A nanobody against a LuxR-type helix-turn-helix protein

The target was an HTH LuxR-type domain-containing protein from Eubacteriales, possibly represented here by a single domain.

Target sequence: MSWIDKIRMKKSRLGQPNFYENNGAYQQRLSLLTTLEYKIFMFLREGFSTEECSQRLNMKRSDVKAHVNSIYSKLNVISSAELIVKYREDS

The binder was a 123-residue nanobody with the starting sequence: QVQLQESGGGLVQAGSSLRLACAATGSDFVAARMGWYRQAPGKQRGMVAIISFAGRTKYADSVKGRFTISRDNAKNTVYLQMNSLKPEDTATYYCHAKVSIKGSGYFSEEDYWGQGTQVTVSS

Predicted complex (target, then binder):
């Protein structure tokens, strides 16, 4: 069994991202999201409004807004601006 | 596990077009960022084009205006339309995806690579 295979098996067995002190806490919060919430989160992280999410996902604006509020609660943020700062993908 | 399957490569003459496709398949995943990279013999793998989940794109300078990346989120598929091909575009083209996988009650983002598809442009 190669060195690389051991690393892959350990990572696969844990089923979790690698823990960085601050990044680990954010990754644990992301695990609370449903699949639909994660898709909405990706739009929010890219600066899309709830109206734009509604159009892209073909959902009622009220349903999207309810999901956004759930996302804020689960991620411990109060706004999309805070979400973008704390969960920025492209770093 | 997620698998990436490329298609659409081949041998063409300069000035021709090709369209590459890459489908991501698996269970309980979301493809976030997808893209195309290429590697010619003796060179490092380099970015050609990337596209975000929401459709924002970035291109290498050498392909701007000639190549167009697009995606179909319903099919988890990314495409590369390559127009006005040049011999310098000859390379193995690799699909890349940053994939979010739900396991053990959380999402992790991991990089996946296809096996590569050869594009050869003759003069």

The site centered on a target helix bearing Tyr38, Lys39, Met42, Phe43, Arg45 and Glu46, flanked by Gln27 to Thr35, Phe48, Arg56 and the C-terminal Glu89 to Ser91. Numbering runs sequentially along each chain. All structures and binding outcomes were computed, and none was measured. Each variant was built from and compared with the reference, the best design up to that point.

1. R56E in CDR2 was predicted to be damaging. The binder's Arg56 had rested against target Glu46 and hydrogen-bonded to its backbone. Glutamate probably brought two negative charges together, although the variant could not be placed reliably. The starting design remained the reference.

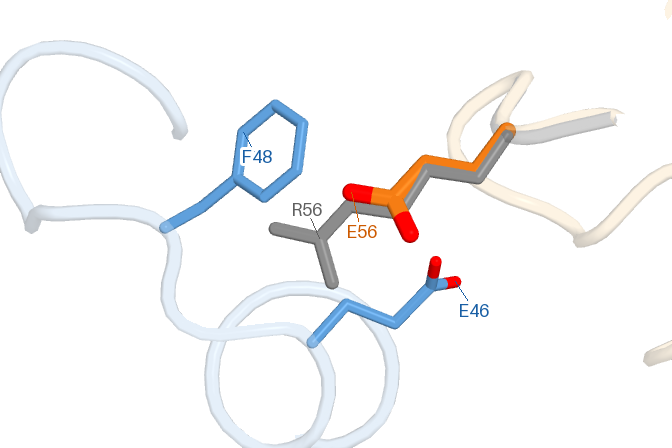
R56E laid onto the earlier pose near target Glu46 and Phe48, with the old side chain gray, the new one orange and target residues blue. Dashes in these pictures mark polar contacts in a single prediction; the description keeps to bonds found in a majority of the models.

2. F53W with F107S gave a large predicted gain and became the reference. In CDR2, tryptophan preserved phenylalanine's packing against target Lys39, Met42 and Phe43. Its indole, unlike a phenyl ring, can donate a hydrogen bond, and it bonded to the Lys39 backbone while its main chain bonded to Glu46. In CDR3, serine surrendered Phe107's packing on target Leu30, Ser31, Leu33, Thr34 and Tyr38. The pose shifted, and neither substitution could be credited alone.

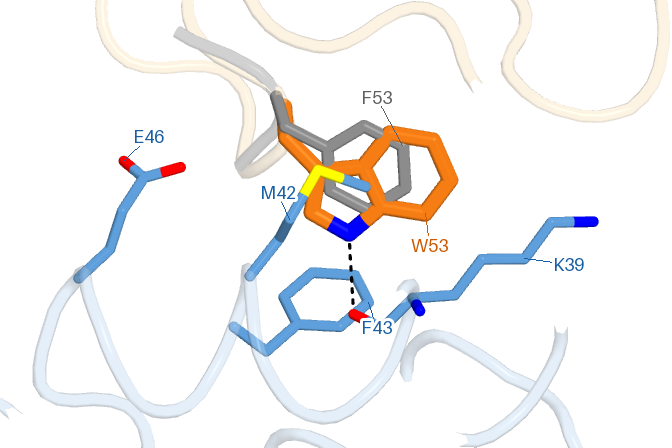
F53W with target Lys39, Met42, Phe43 and Glu46.

3. G105R and Y106S together were superior by the score and were carried forward. Both CDR3 positions had only grazed target Ser31, and neither new residue made steady contact. The benefit was probably indirect: the pose moved again, binder Arg33 bonded to the target's Asp90 backbone, and binder Ser107 engaged target Gln28.

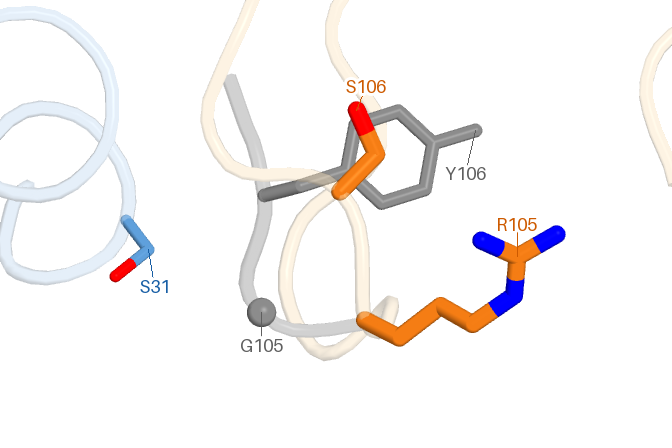
G105R and Y106S near target Ser31.

4. V30P in CDR1 was predicted to bind better and became the reference. Valine had packed on target Tyr38 and Met42, whereas proline lay against Tyr38 and Lys39. The binder's neighboring Phe29 gained packing on Thr35 and Tyr38, although CDR3 lost some contact. Proline's restricted backbone may have held CDR1 in a suitable shape.

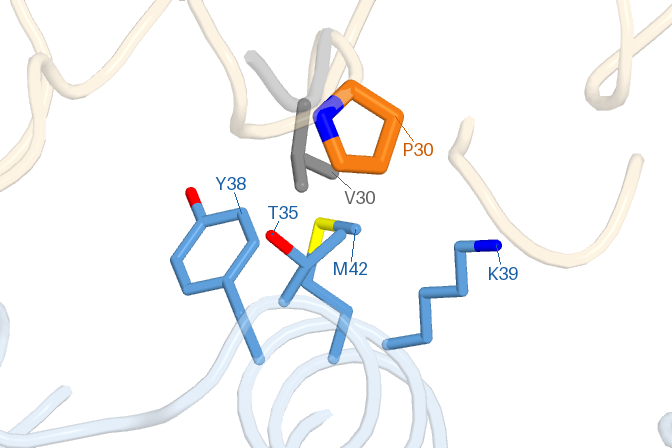
V30P with target Thr35, Tyr38, Lys39 and Met42.

5. S52G produced a large predicted loss and was discarded. Removing this CDR2 hydroxyl eliminated a hydrogen bond to target Glu46. Binder Arg56 also lost the salt bridge it had by then formed with Glu46, and Trp53 lost its bond to the Lys39 backbone. The small serine thus appeared to support a wider polar network.

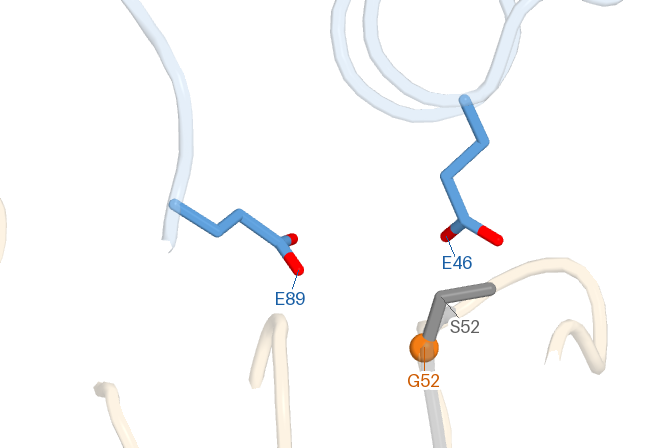
S52G near target Glu46 and Glu89, with the old binder laid onto the new pose.

6. The variant carrying W53H and S100I was expected to be a much weaker binder and was set aside. Trp53 had covered target Lys39, Met42 and Phe43, while Ser100 in CDR3 touched Tyr38. No dependable pose emerged. Histidine may have offered too little nonpolar surface, or isoleucine may have crowded Tyr38.

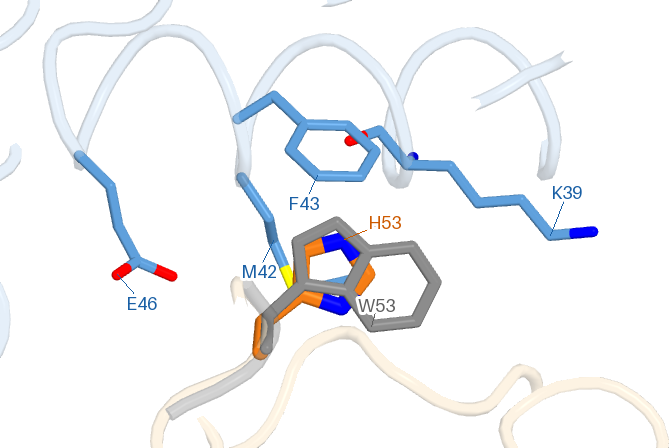
W53H laid onto the earlier pose beside target Lys39, Met42, Phe43 and Glu46.

7. A54M combined with R56E was far inferior by the score, leaving the reference unchanged. Ala54 in CDR2 had fitted against target Phe43 and Phe48, its backbone bonded to Glu46 and the target's own Arg56. The new binding mode was uncertain. Methionine may have been too long, but the charge reversal, already unfavorable alone, also removed the salt bridge to Glu46.

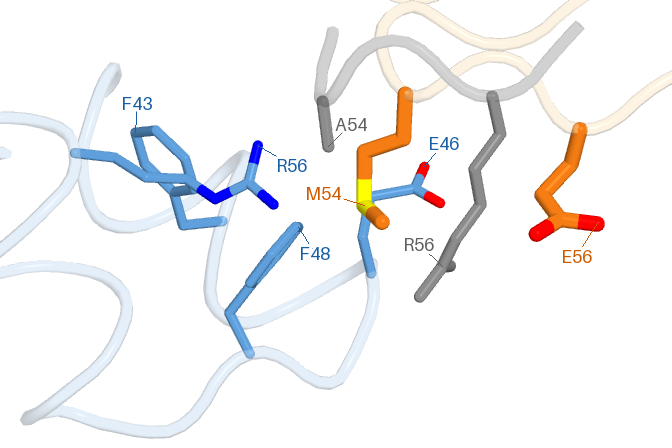
A54M and R56E with target Phe43, Glu46, Phe48 and Arg56.

8. R33L with S104G was predicted to be severely damaging and was dropped. Arg33 in CDR1 had hydrogen-bonded to Glu89 through its main chain and to the backbones of Asp90 and Ser91 at the target's acidic end. Ser104 in CDR3 had merely brushed target Ser31. Loss of arginine's hydrogen-bond donors seemed the likelier cause, but the model settled on no trustworthy pose.

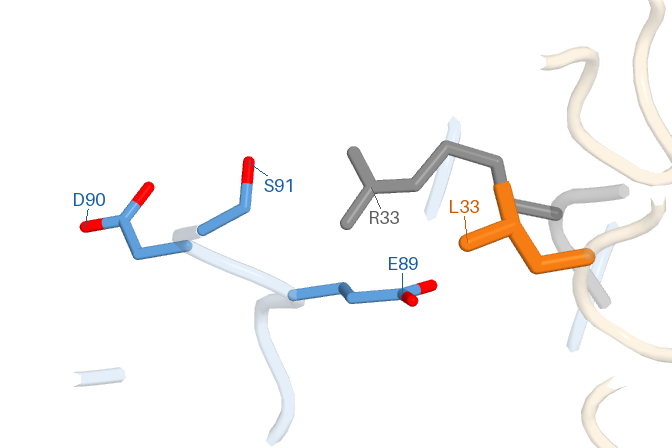
R33L with target Glu89, Asp90 and Ser91.

9. D28Q was predicted to be tolerated, without enough benefit to replace the reference. Aspartate and glutamine alike scarcely reached target Thr35, suggesting that charge mattered little at this edge of CDR1.

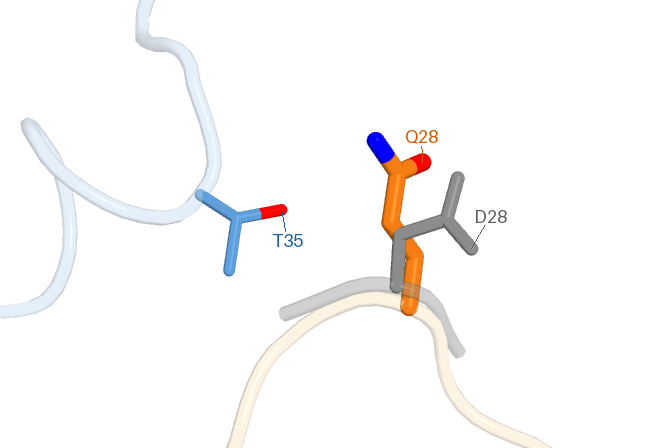
D28Q near target Thr35.

10. D28T paired with S52N was predicted to bind far worse and was not retained. Binder position 28 stayed peripheral. Asparagine kept serine's hydrogen bond to target Glu46 and added one to Glu89, but binder Trp53 lost its main-chain bond to Glu46, and Phe29 left Thr35 and Tyr38. The larger amide may have displaced its surroundings, although it was never tested alone.

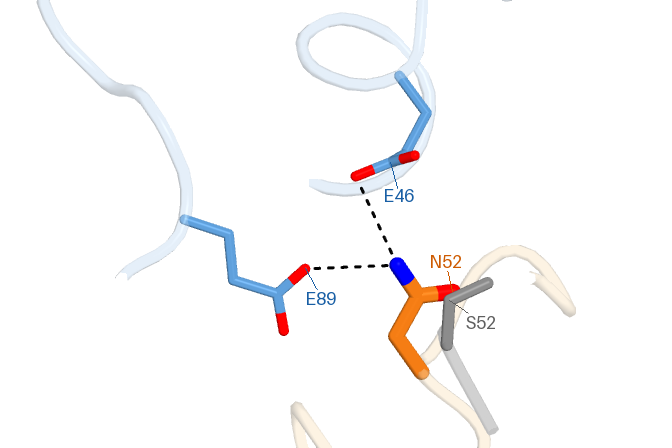
S52N with target Glu46 and Glu89.

11. R105G and S107F, which restored the original CDR3 residues at both positions, brought a predicted loss and were not adopted. Position 105 remained marginal. Where serine had barely reached target Gln27, phenylalanine made a backbone-to-backbone bond with it and packed on Leu30, Ser31 and Tyr38. These added contacts did not explain the decline.

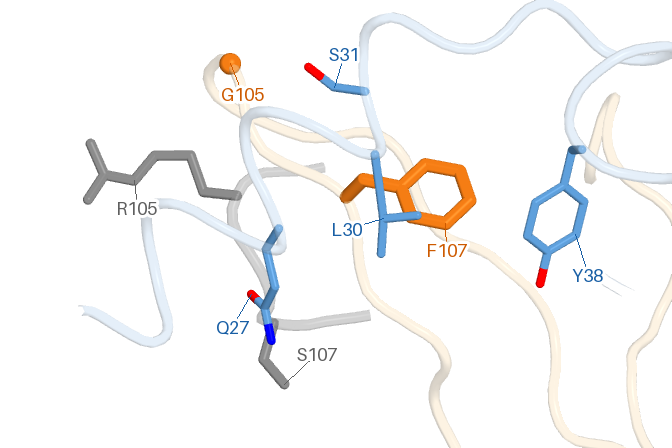
R105G and S107F near target Gln27, Leu30, Ser31 and Tyr38, with the old binder laid onto the new pose.

12. D28Y with F29Y left predicted binding essentially unchanged, so the reference stood. Binder Tyr28 packed on target Thr35. Tyr29 retained phenylalanine's contacts with Thr35 and Tyr38 but exchanged packing on Leu33 for hydrogen bonds to the target backbone at Leu30, Ser31 and Leu33. The cost of stripping water from these polar groups may have offset the new bonds.

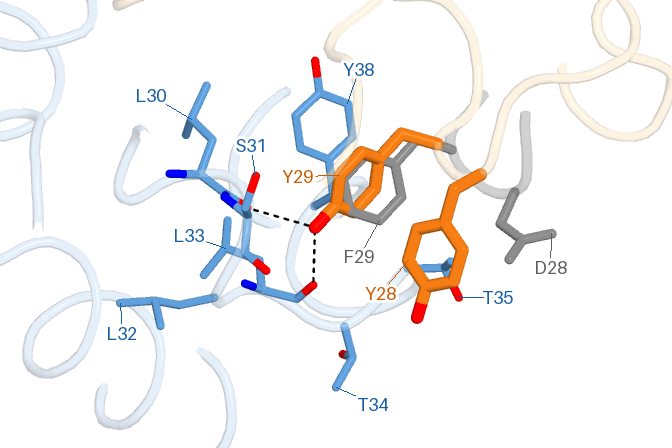
D28Y and F29Y with target Leu30 through Thr35 and Tyr38.

13. D28Q together with A54I was strongly disadvantageous by the score and was rejected. Binder Gln28 made no steady contact. Isoleucine packed on target Glu46 and Phe48 but lost alanine's contact with Phe43 and both of its main-chain hydrogen bonds. The pose shifted, and Trp53's bond to the Lys39 backbone broke. Since D28Q alone had been neutral, the branched isoleucine was probably responsible.

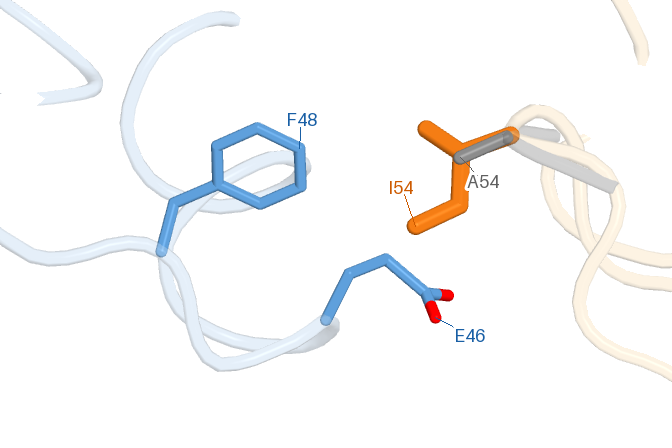
A54I near target Glu46 and Phe48, with the old binder laid onto the new pose.

14. F29W was expected to give a weaker binder and was not kept. Tryptophan still packed on target Leu33 and Tyr38 but lost Thr35, while binder Pro30 and Ser108 gained contacts nearby. The fused rings may have fitted this surface less well than a single ring.

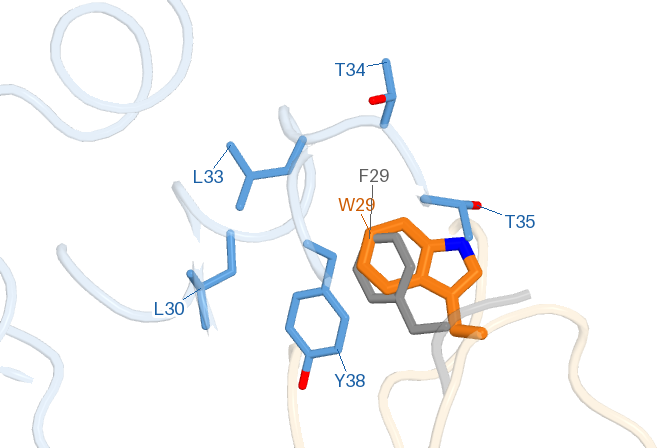
F29W with target Leu30, Leu33, Thr34, Thr35 and Tyr38.

15. A32N in CDR1 was inferior by the score, and the reference was retained. Alanine had sat lightly among target Tyr38, Met42, Arg45 and Glu89. Asparagine packed on Met42 and bonded to Glu89, but binder Arg33 lost its packing on Ser91. The amide may have been too large or polar for this space.

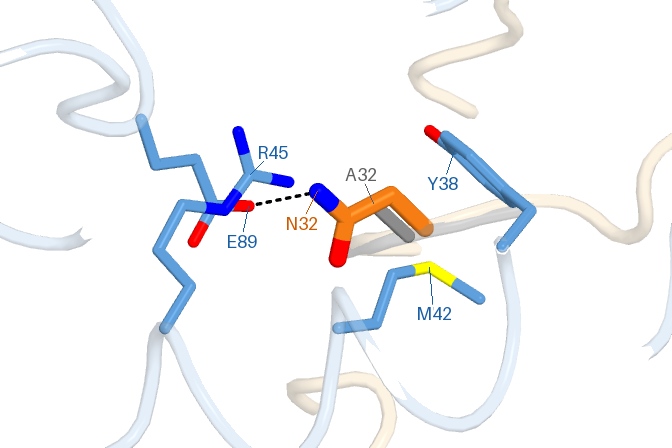
A32N with target Tyr38, Met42, Arg45 and Glu89.

16. A31D with R33I led to a steep predicted loss and was discarded. Binder Ala31 had just touched target Met42, and Arg33 had held the C-terminal residues. No convincing pose was found. Aspartate may have been unwelcome beside methionine, while isoleucine, like leucine earlier, could not supply arginine's side-chain hydrogen bonds.

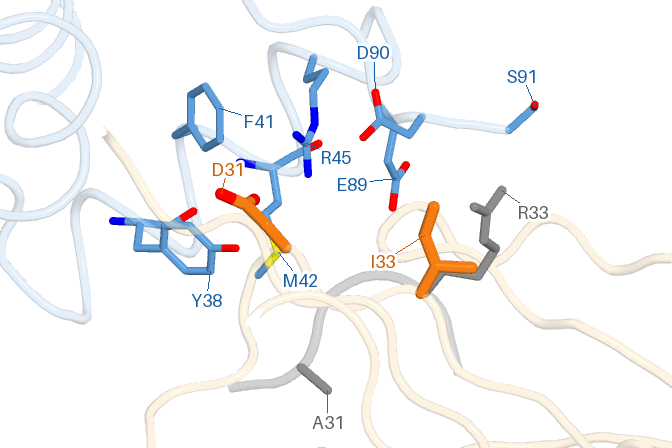
A31D and R33I laid onto the earlier pose near target Tyr38, Met42 and Glu89 to Ser91.

The best design was variant 4, carrying V30P, F53W, G105R, Y106S and F107S. It had a confidently modelled interface and was predicted to bind far better than the starting nanobody.

Final sequence: QVQLQESGGGLVQAGSSLRLACAATGSDFPAARMGWYRQAPGKQRGMVAIISWAGRTKYADSVKGRFTISRDNAKNTVYLQMNSLKPEDTATYYCHAKVSIKGSRSSSEEDYWGQGTQVTVSS

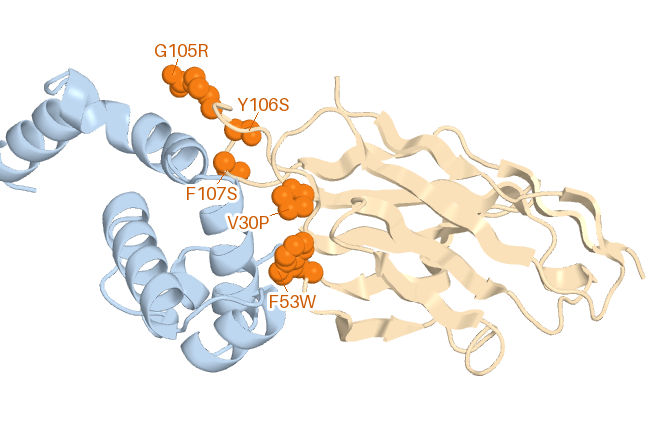
The final complex, with the target pale blue, the binder pale orange and side chains differing from the start shown as orange spheres.

The predictions favored an interface carried mainly by CDR1 and CDR2. The binder's Phe29 and Pro30 supplied a single aromatic ring and a rigid neighbor against target Tyr38, while Trp53 spread over Lys39, Met42 and Phe43. Around target Glu46, the preferred binder residues were a small hydroxyl at 52, alanine at 54 and a positive charge at 56. Binder Arg33 held the target's C-terminus, although its replacements were tested only in pairs. In CDR3, Ser100 touched Tyr38, and Glu109 bonded to Tyr38 and formed a salt bridge with Arg45, despite lying near the like-charged Glu89.

The predictions disfavored an acid at binder position 56, removal of the hydroxyl at 52, and tryptophan at 29 or asparagine at 32. Variants with greater bulk at 52 or 54, aliphatic residues at 33 or phenylalanine restored at 107 also fared poorly, always alongside a second substitution. Binder position 28 appeared permissive. Extra contacts often brought no predicted benefit, particularly when they came at the expense of the hydrogen bonds around target Lys39 and Glu46.